Antibody Fv edits against the antitoxin VbhA domain-containing protein

The target is an antitoxin VbhA domain-containing protein from Zetaproteobacteria, possibly a single domain of it. The site is mostly helical, with loops and both chain ends contributing.

Target sequence: MSFSDSPYDSPQAWYAAAIARETMLAVEEIRRRQLLADAHNAANNIRDPEVLSDQRLYIHGYMELEEYQSYLFSKYSKG

Starting Fv: VH: EVQLQQSGPELVKPGASVKMSCKASGYTFTDYWMHWVKQKPGQGLEWIGFIQPKDGSTKYNEKFKGKATLTSDKSSSTAYMELSSLTSKDSAVYYCARPMLFSLALGYWGQGTTLTVSS VL: DVLMTQTPLSLPVSLGDQASISCRSSQSLLHDNGNEALEWYLQKPGQSPKLLIYKVSNRASGVPDRFSGSGSGTDFTLKISRVEAEDLGVYYCFQKSYSPSTFGGGTKLEIK

Structure prediction before any mutation:
Amino acid sequence: MSFSDSPYDSPQAWYAAAIARETMLAVEEIRRRQLLADAHNAANNIRDPEVLSDQRLYIHGYMELEEYQSYLFSKYSKG
Amino acid sequence: EVQLQQSGPELVKPGASVKMSCKASGYTFTDYWMHWVKQKPGQGLEWIGFIQPKDGSTKYNEKFKGKATLTSDKSSSTAYMELSSLTSKDSAVYYCARPMLFSLALGYWGQGTTLTVSS
Amino acid sequence: DVLMTQTPLSLPVSLGDQASISCRSSQSLLHDNGNEALEWYLQKPGQSPKLLIYKVSNRASGVPDRFSGSGSGTDFTLKISRVEAEDLGVYYCFQKSYSPSTFGGGTKLEIK
Repeated sequence: MSFSDSPYDSPQAWYAAAIARETMLAVEEIRRRQLLADAHNAANNIRDPEVLSDQRLYIHGYMELEEYQSYLFSKYSKG
Repeated sequence: EVQLQQSGPELVKPGASVKMSCKASGYTFTDYWMHWVKQKPGQGLEWIGFIQPKDGSTKYNEKFKGKATLTSDKSSSTAYMELSSLTSKDSAVYYCARPMLFSLALGYWGQGTTLTVSS
Repeated sequence: DVLMTQTPLSLPVSLGDQASISCRSSQSLLHDNGNEALEWYLQKPGQSPKLLIYKVSNRASGVPDRFSGSGSGTDFTLKISRVEAEDLGVYYCFQKSYSPSTFGGGTKLEIK
């Protein structure tokens, strides 16, 4: 995946496309990712529903880490 | 456990080039972008750019285009920055830095590589 | 480029004091989706920068709750409720809303 170039018109369209994917991630890996997210959220007092919703993209295997980072870049960069 | 180990200090002459390294451990190298930051002595920080190790794509601060070249080697989990046509203005400490898992904020930093350009 | 202006440049304090550091951007950092990519870093003498705060107000892992970030648009503040010796060093704000990403000039927190 190319950096800075979103394959979608908006972060919202990207999110919608991602959650529509079938995922093949093993239950044990989902659990591991959830534990990482829980530890991160506790350490940083993360309670914002939008942030938590984005984390599920990686946790449930809708995105791999490199796509997830590109998604975040698209979402937080104005240009 | 995440560690970014940067190469040692460099003393070089004006007009030369230097290539410094940032070796990553404790995580899957291709999963994260690698940023580079310049700090001149007694001065602030400047963002240089980043590389995406999976496909080698880069984004540069325009100020550093033509000066800095970012590359990486997946097999050694190492990011590189080459600085060309060196002048005394390039004398600085250079850092590599990696984003956190759930944020693009730079949570992990190398120890820095000191570059001194002197005749 | 977005200019990030920090004040003060030097902030002498006594241990136990509250400290407040200002960061102002030349353009609003507010994204259309309501997010702001504004971060704070601390660099202690002889060390690499360390992330303190991301997304305006979120403390990074291991950062004590005496650090708080606030603000929006062009005006942002880092507060330290009770300064400890380990807090001394140079604080930088950093914006990632616009390319190139840019740091503020730094605020040195030091004992008076």

Numbering is sequential along each chain, not by an antibody scheme. All structures and binding effects here are computed, not measured. Each mutant is made from and compared with the current lead, initially the starting Fv.

1. Heavy P99Q + light H31W is disfavored by the calculation. Pro99 in CDR-H3 only grazes target Gln69, whereas His31 in CDR-L1 hydrogen-bonds to the backbone of target Lys75 and Ser77. The mutant cannot be placed reliably. Tryptophan may crowd that backbone, or losing proline may loosen CDR-H3.

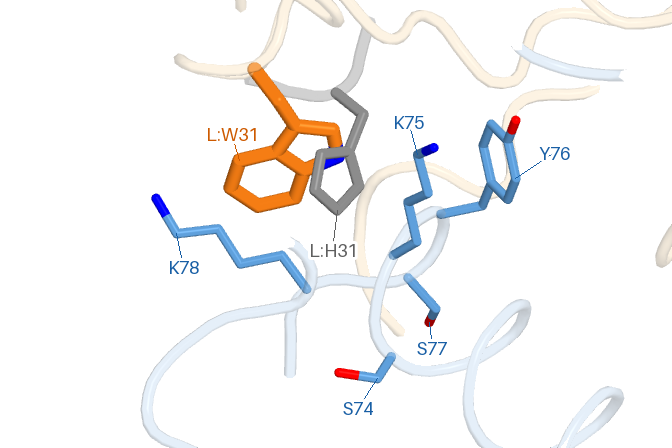
Light H31W beside target Ser74 to Lys78, with the old side chain gray, the new one orange and target residues blue. Each close-up shows one of several predicted models, with close polar atoms joined by dashes; a bond that most other predictions lack is treated as absent in the text.

2. Heavy S103G + light S28V leaves predicted affinity about the same and is not kept. Ser103 (CDR-H3) brushes target Leu72, and glycine remains marginal. Ser28 (CDR-L1) skims target Lys78, while valine makes no lasting contact. Neither serine appears to contribute much.

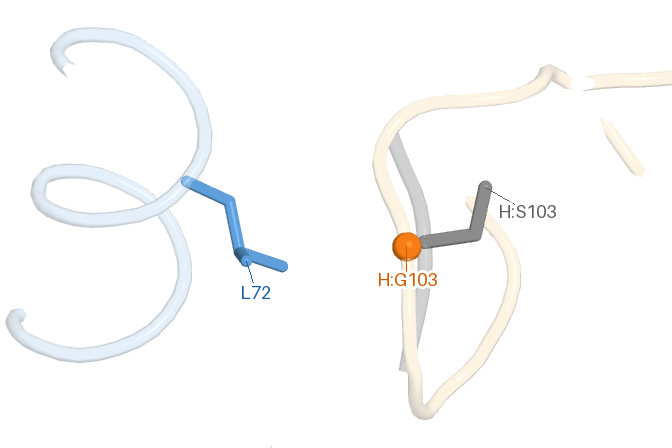
Heavy S103G near target Leu72.

3. Light L30Y + Y54R makes no real difference to the calculation, so the current lead stays. Position 30 (CDR-L1) bonds to target Lys78 through its backbone, which tyrosine does as well as leucine. Framework Tyr54 lies against target Asn44 and Ile46, and arginine retains only Ile46.

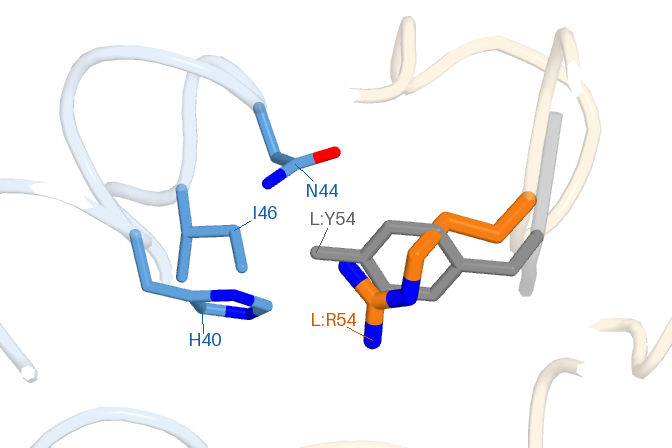
Light Y54R with target His40, Asn44 and Ile46.

4. Light H31N + Y98R is expected to enhance affinity and becomes the current lead. Asn31 keeps the histidine's bond to the target Lys75 backbone but drops its other contacts. In CDR-L3, Tyr98 hydrogen-bonds to target Lys78, whereas Arg98 has no steady partner. Light Asn33 gains contact with target Pro11, but the contacts mostly shrink and do not explain the improvement.

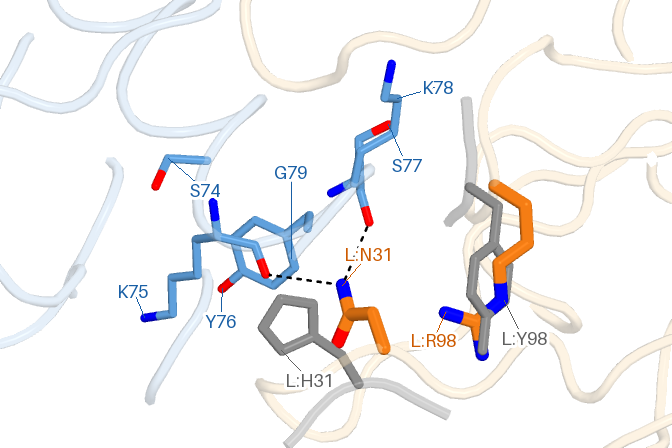
Light H31N + Y98R alongside target Ser74 to Gly79.

5. Light S99R is expected to be a weaker binder. This CDR-L3 serine has no persistent contact, and arginine only brushes target Ser4 and Lys78, while heavy Lys59 loses target Phe73. A long cationic side chain near a lysine may bring repulsion with little in return.

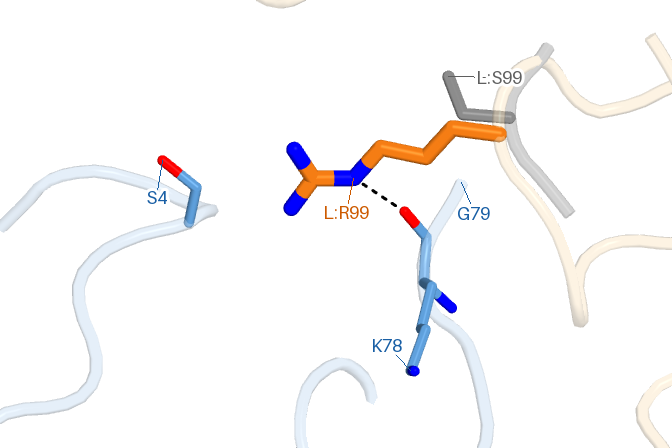
Light S99R near target Ser4, Lys78 and Gly79.

6. Heavy Y32T + light N31L is strongly disfavored by the calculation. Tyr32 (CDR-H1) rests on target Leu65, and Asn31 bonds to the target Lys75 backbone. No dependable binding mode emerges for the mutant. Threonine has less reach and leucine's side chain cannot hydrogen-bond, so either could be responsible.

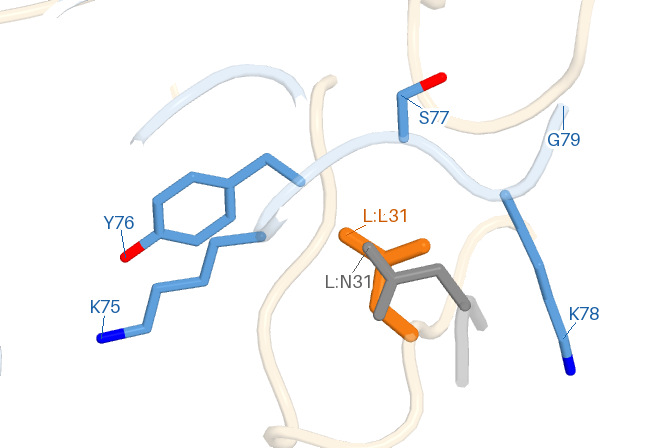
Light N31L next to target Lys75 to Gly79.

7. With heavy Q52R alone, the Fv is expected to be a stronger binder, and the edit is carried forward. Gln52 in CDR-H2 touches target Phe3 and hydrogen-bonds to target Glu66. Arginine keeps the Phe3 contact and forms a salt bridge with Glu66, which heavy Trp33 now bonds to as well. A long, positive side chain seems well matched to an acid beside an aromatic ring.

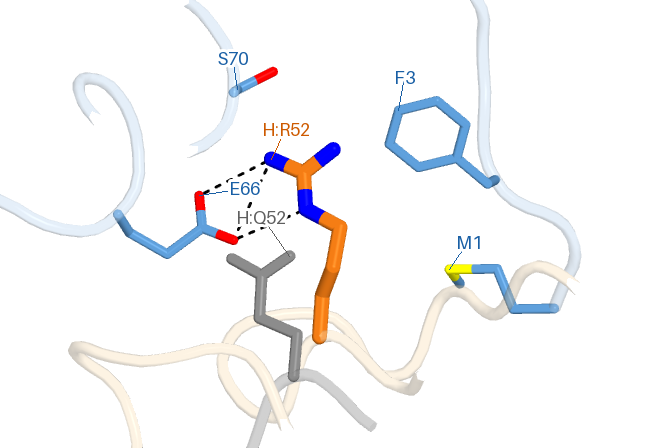
Heavy Q52R with target Met1, Phe3, Glu66 and Ser70.

8. Heavy W33F + P99Q is expected to reduce affinity sharply. Trp33 (CDR-H1) covers target Phe3, Gln69, Ser70 and Phe73. Phenylalanine preserves that packing but loses the hydrogen bond to Glu66, having no indole NH, and the backbone bond to Gln69. Gln99 gains a bond to Gln69, yet nearby heavy Leu101 and Leu104 shed contacts, suggesting a disturbed CDR-H3.

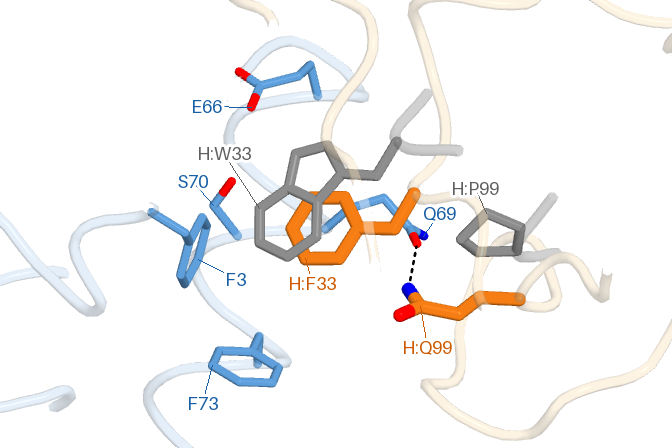
Heavy W33F + P99Q facing target Phe3, Glu66, Gln69, Ser70 and Phe73.

9. The calculation disfavors heavy W33F + R52N. Phe33 holds only target Phe3 and Ser70. Asn52 hydrogen-bonds to target Glu66, but the arginine's salt bridge and Phe3 contact are gone. Both edits weaken the same patch, so their shares cannot be separated.

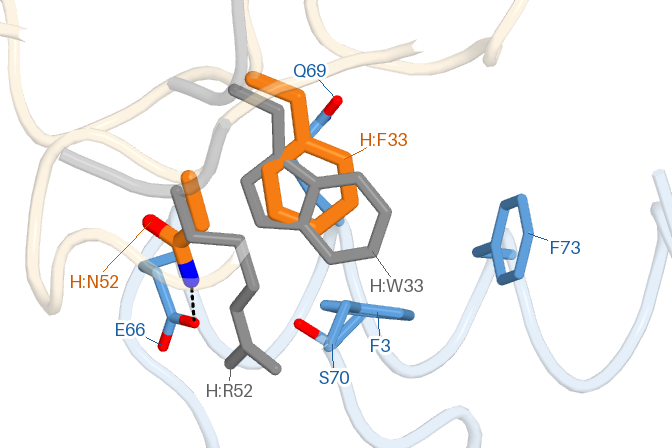
Heavy W33F + R52N with target Phe3, Glu66, Gln69, Ser70 and Phe73.

10. Heavy W33M + L101Y is expected to be a much weaker binder. Of the tryptophan's partners, methionine keeps only target Phe3. In CDR-H3, Tyr101 retains the leucine's contacts with target Leu36 and Leu65 and adds a backbone bond to Gln69, but loses Tyr58. A flexible thioether is probably a poor substitute for the broad indole, though Tyr101 may also contribute.

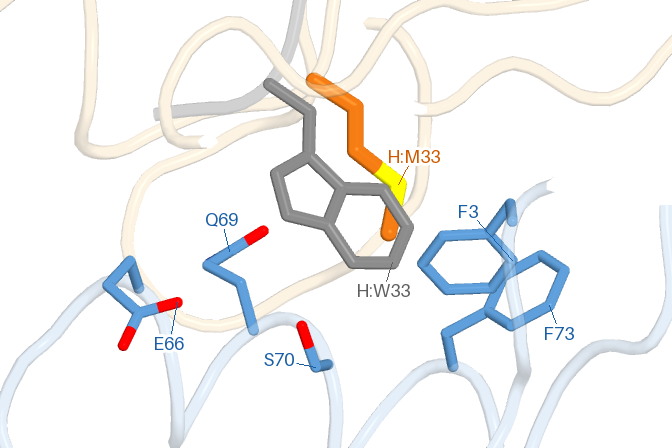
Heavy W33M beside target Phe3, Glu66, Gln69, Ser70 and Phe73.

11. For heavy R52W + light N31H, a large drop in affinity is expected. The salt bridge to target Glu66 is no longer possible, and the placement becomes too uncertain to read contacts. Histidine at 31 already bonds to the target Lys75 backbone in the starting Fv, so the bulky, uncharged Trp52 is the likelier cause.

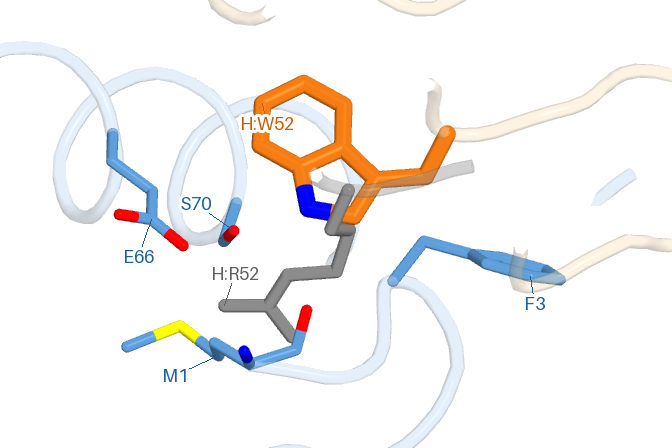
Heavy R52W near target Met1, Phe3, Glu66 and Ser70.

12. Heavy L104K + light N35G is heavily disfavored by the calculation. Leu104 (CDR-H3) nestles against target Gln69, Leu72 and Phe73, and Asn35 (CDR-L1) against target Tyr76. The mutant finds no convincing fit. Putting a charge on that largely hydrophobic surface is plausibly costly, and glycine also removes the side chain meeting Tyr76.

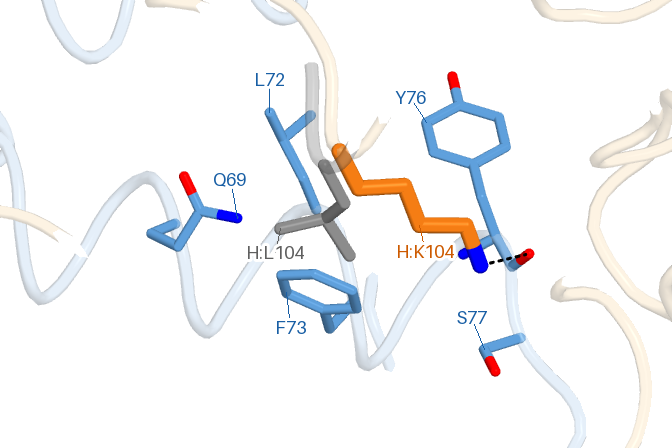
Heavy L104K with target Gln69, Leu72, Phe73, Tyr76 and Ser77.

13. Heavy R52L + light N35P is expected to bind far more weakly. Leucine cannot replace the arginine's pairing with target Glu66, and proline may distort CDR-L1 where Asn35 meets target Tyr76. The modelled complex is unreliable, so both explanations remain inferences.

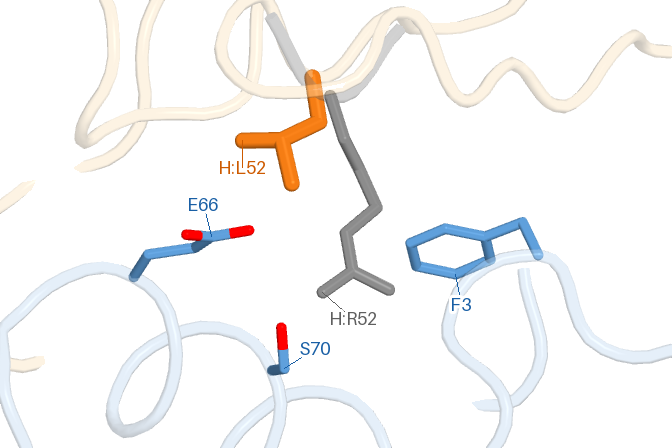
Heavy R52L near target Phe3, Glu66 and Ser70.

14. Predicted affinity is essentially unchanged by heavy Y32F + light N31D, which is set aside. Phe32 keeps the tyrosine's contacts with target Leu65 and Gln69, so the hydroxyl looks dispensable. Asp31 loses the asparagine's bond to the target Lys75 backbone and only skims Lys75, Tyr76 and Lys78. Its negative charge near those lysines may compensate.

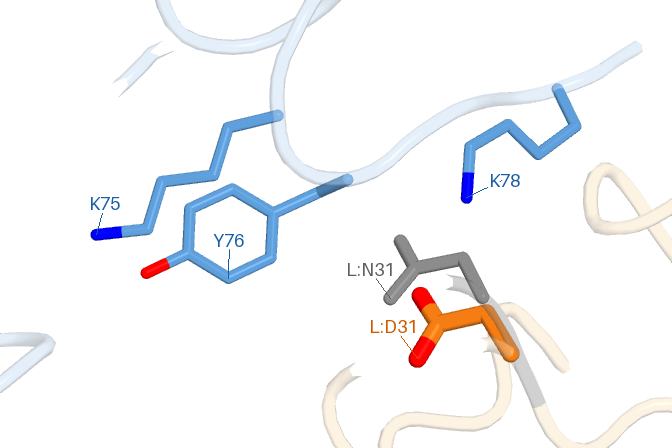
Light N31D beside target Lys75, Tyr76 and Lys78.

15. Heavy Y32H + light E36K is favored by the calculation and becomes the current lead. His32 touches target Leu65 and Gln69 more lightly than tyrosine does. Position 36 (CDR-L1) has no stable contact as either glutamate or lysine, but its neighbors light Asn33 and Asn35 gain bonds to the backbone of target Ser74 and Lys75. The charge reversal may help seat this loop, though neither edit is tested alone.

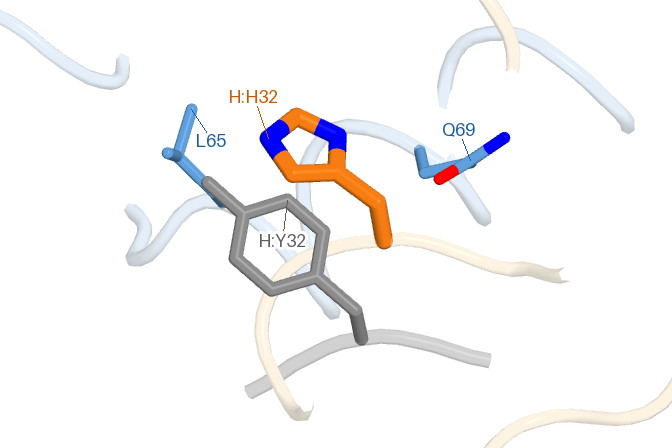
Heavy Y32H with target Leu65 and Gln69.

16. Light S61V is expected to reduce affinity. This CDR-L2 serine just brushes target Ala43 and Asn44, whereas valine sits against Ala43 and bonds to Asn44 through its backbone. Light Lys96 also gains backbone bonds to the target's tail. These added contacts do not explain the decline.

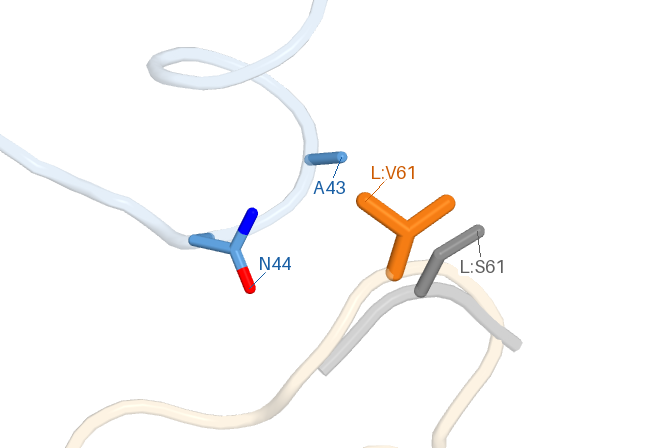
Light S61V near target Ala43 and Asn44, with the old binder laid onto the new pose.

17. Light K55N + K96Y is expected to be a stronger binder, and both edits are kept. Lys55 (CDR-L2) forms a salt bridge with target Asp48 and bonds to Tyr76. Asn55 engages neither, but light Lys36 takes over the salt bridge and settles against Tyr76. Tyr96 (CDR-L3) keeps the lysine's backbone bond to target Ser77. Removing lysines near Lys36 may relieve repulsion, though the credit cannot be divided.

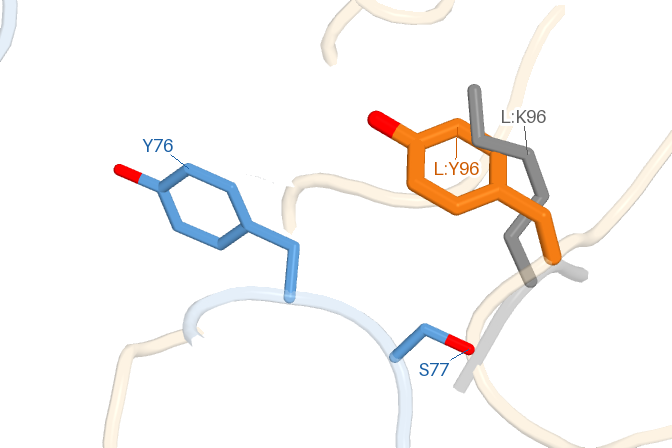
Light K96Y beside target Tyr76 and Ser77.

The best design is mutant 17, carrying heavy Y32H + Q52R and light H31N + E36K + K55N + K96Y + Y98R. It is expected to bind far more strongly than the starting Fv, and its modelled interface is confident.

Final Fv: VH: EVQLQQSGPELVKPGASVKMSCKASGYTFTDHWMHWVKQKPGQGLEWIGFIRPKDGSTKYNEKFKGKATLTSDKSSSTAYMELSSLTSKDSAVYYCARPMLFSLALGYWGQGTTLTVSS VL: DVLMTQTPLSLPVSLGDQASISCRSSQSLLNDNGNKALEWYLQKPGQSPKLLIYNVSNRASGVPDRFSGSGSGTDFTLKISRVEAEDLGVYYCFQYSRSPSTFGGGTKLEIK

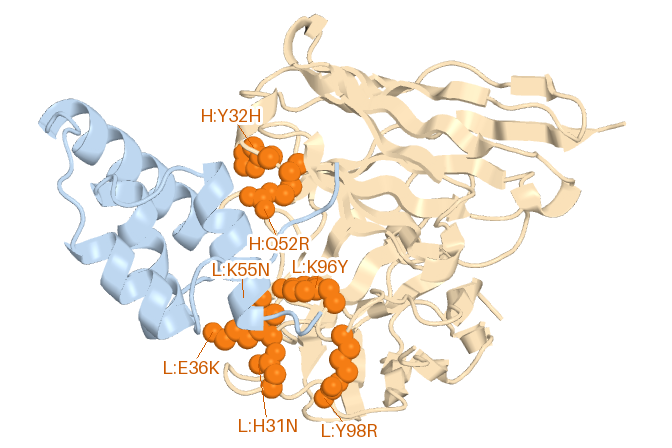
The final complex, with the target pale blue, the binder pale orange and side chains that differ from the start as orange spheres.

For this target, the predictions favor a hydrophobic center flanked by charge pairs. Heavy Trp33 and Phe50 cover target Phe3 and Phe73, and heavy Leu104 meets Leu72 and Phe73. Heavy Leu101 and the never-edited Phe102 fill the surface around target Leu36, His40, Tyr58 and Tyr68. Target Glu66 is best served by arginine at heavy 52, the only single edit favored, and target Asp48 pairs with a lysine, finally at light 36.

Along the target's tail, from Lys75 to Gly79, the predictions favor backbone hydrogen bonds, with small polar residues at light 31, 33 and 99. Heavy 32 accommodates a ring, and the final histidine bonds to target Gln69.

They disfavor light S99R and S61V, despite the added contacts. On the less direct evidence of paired edits, they also argue against replacing heavy Trp33 or Pro99, hydrophobic residues at heavy 52 or light 31, a charge at heavy 104, and glycine or proline at light 35.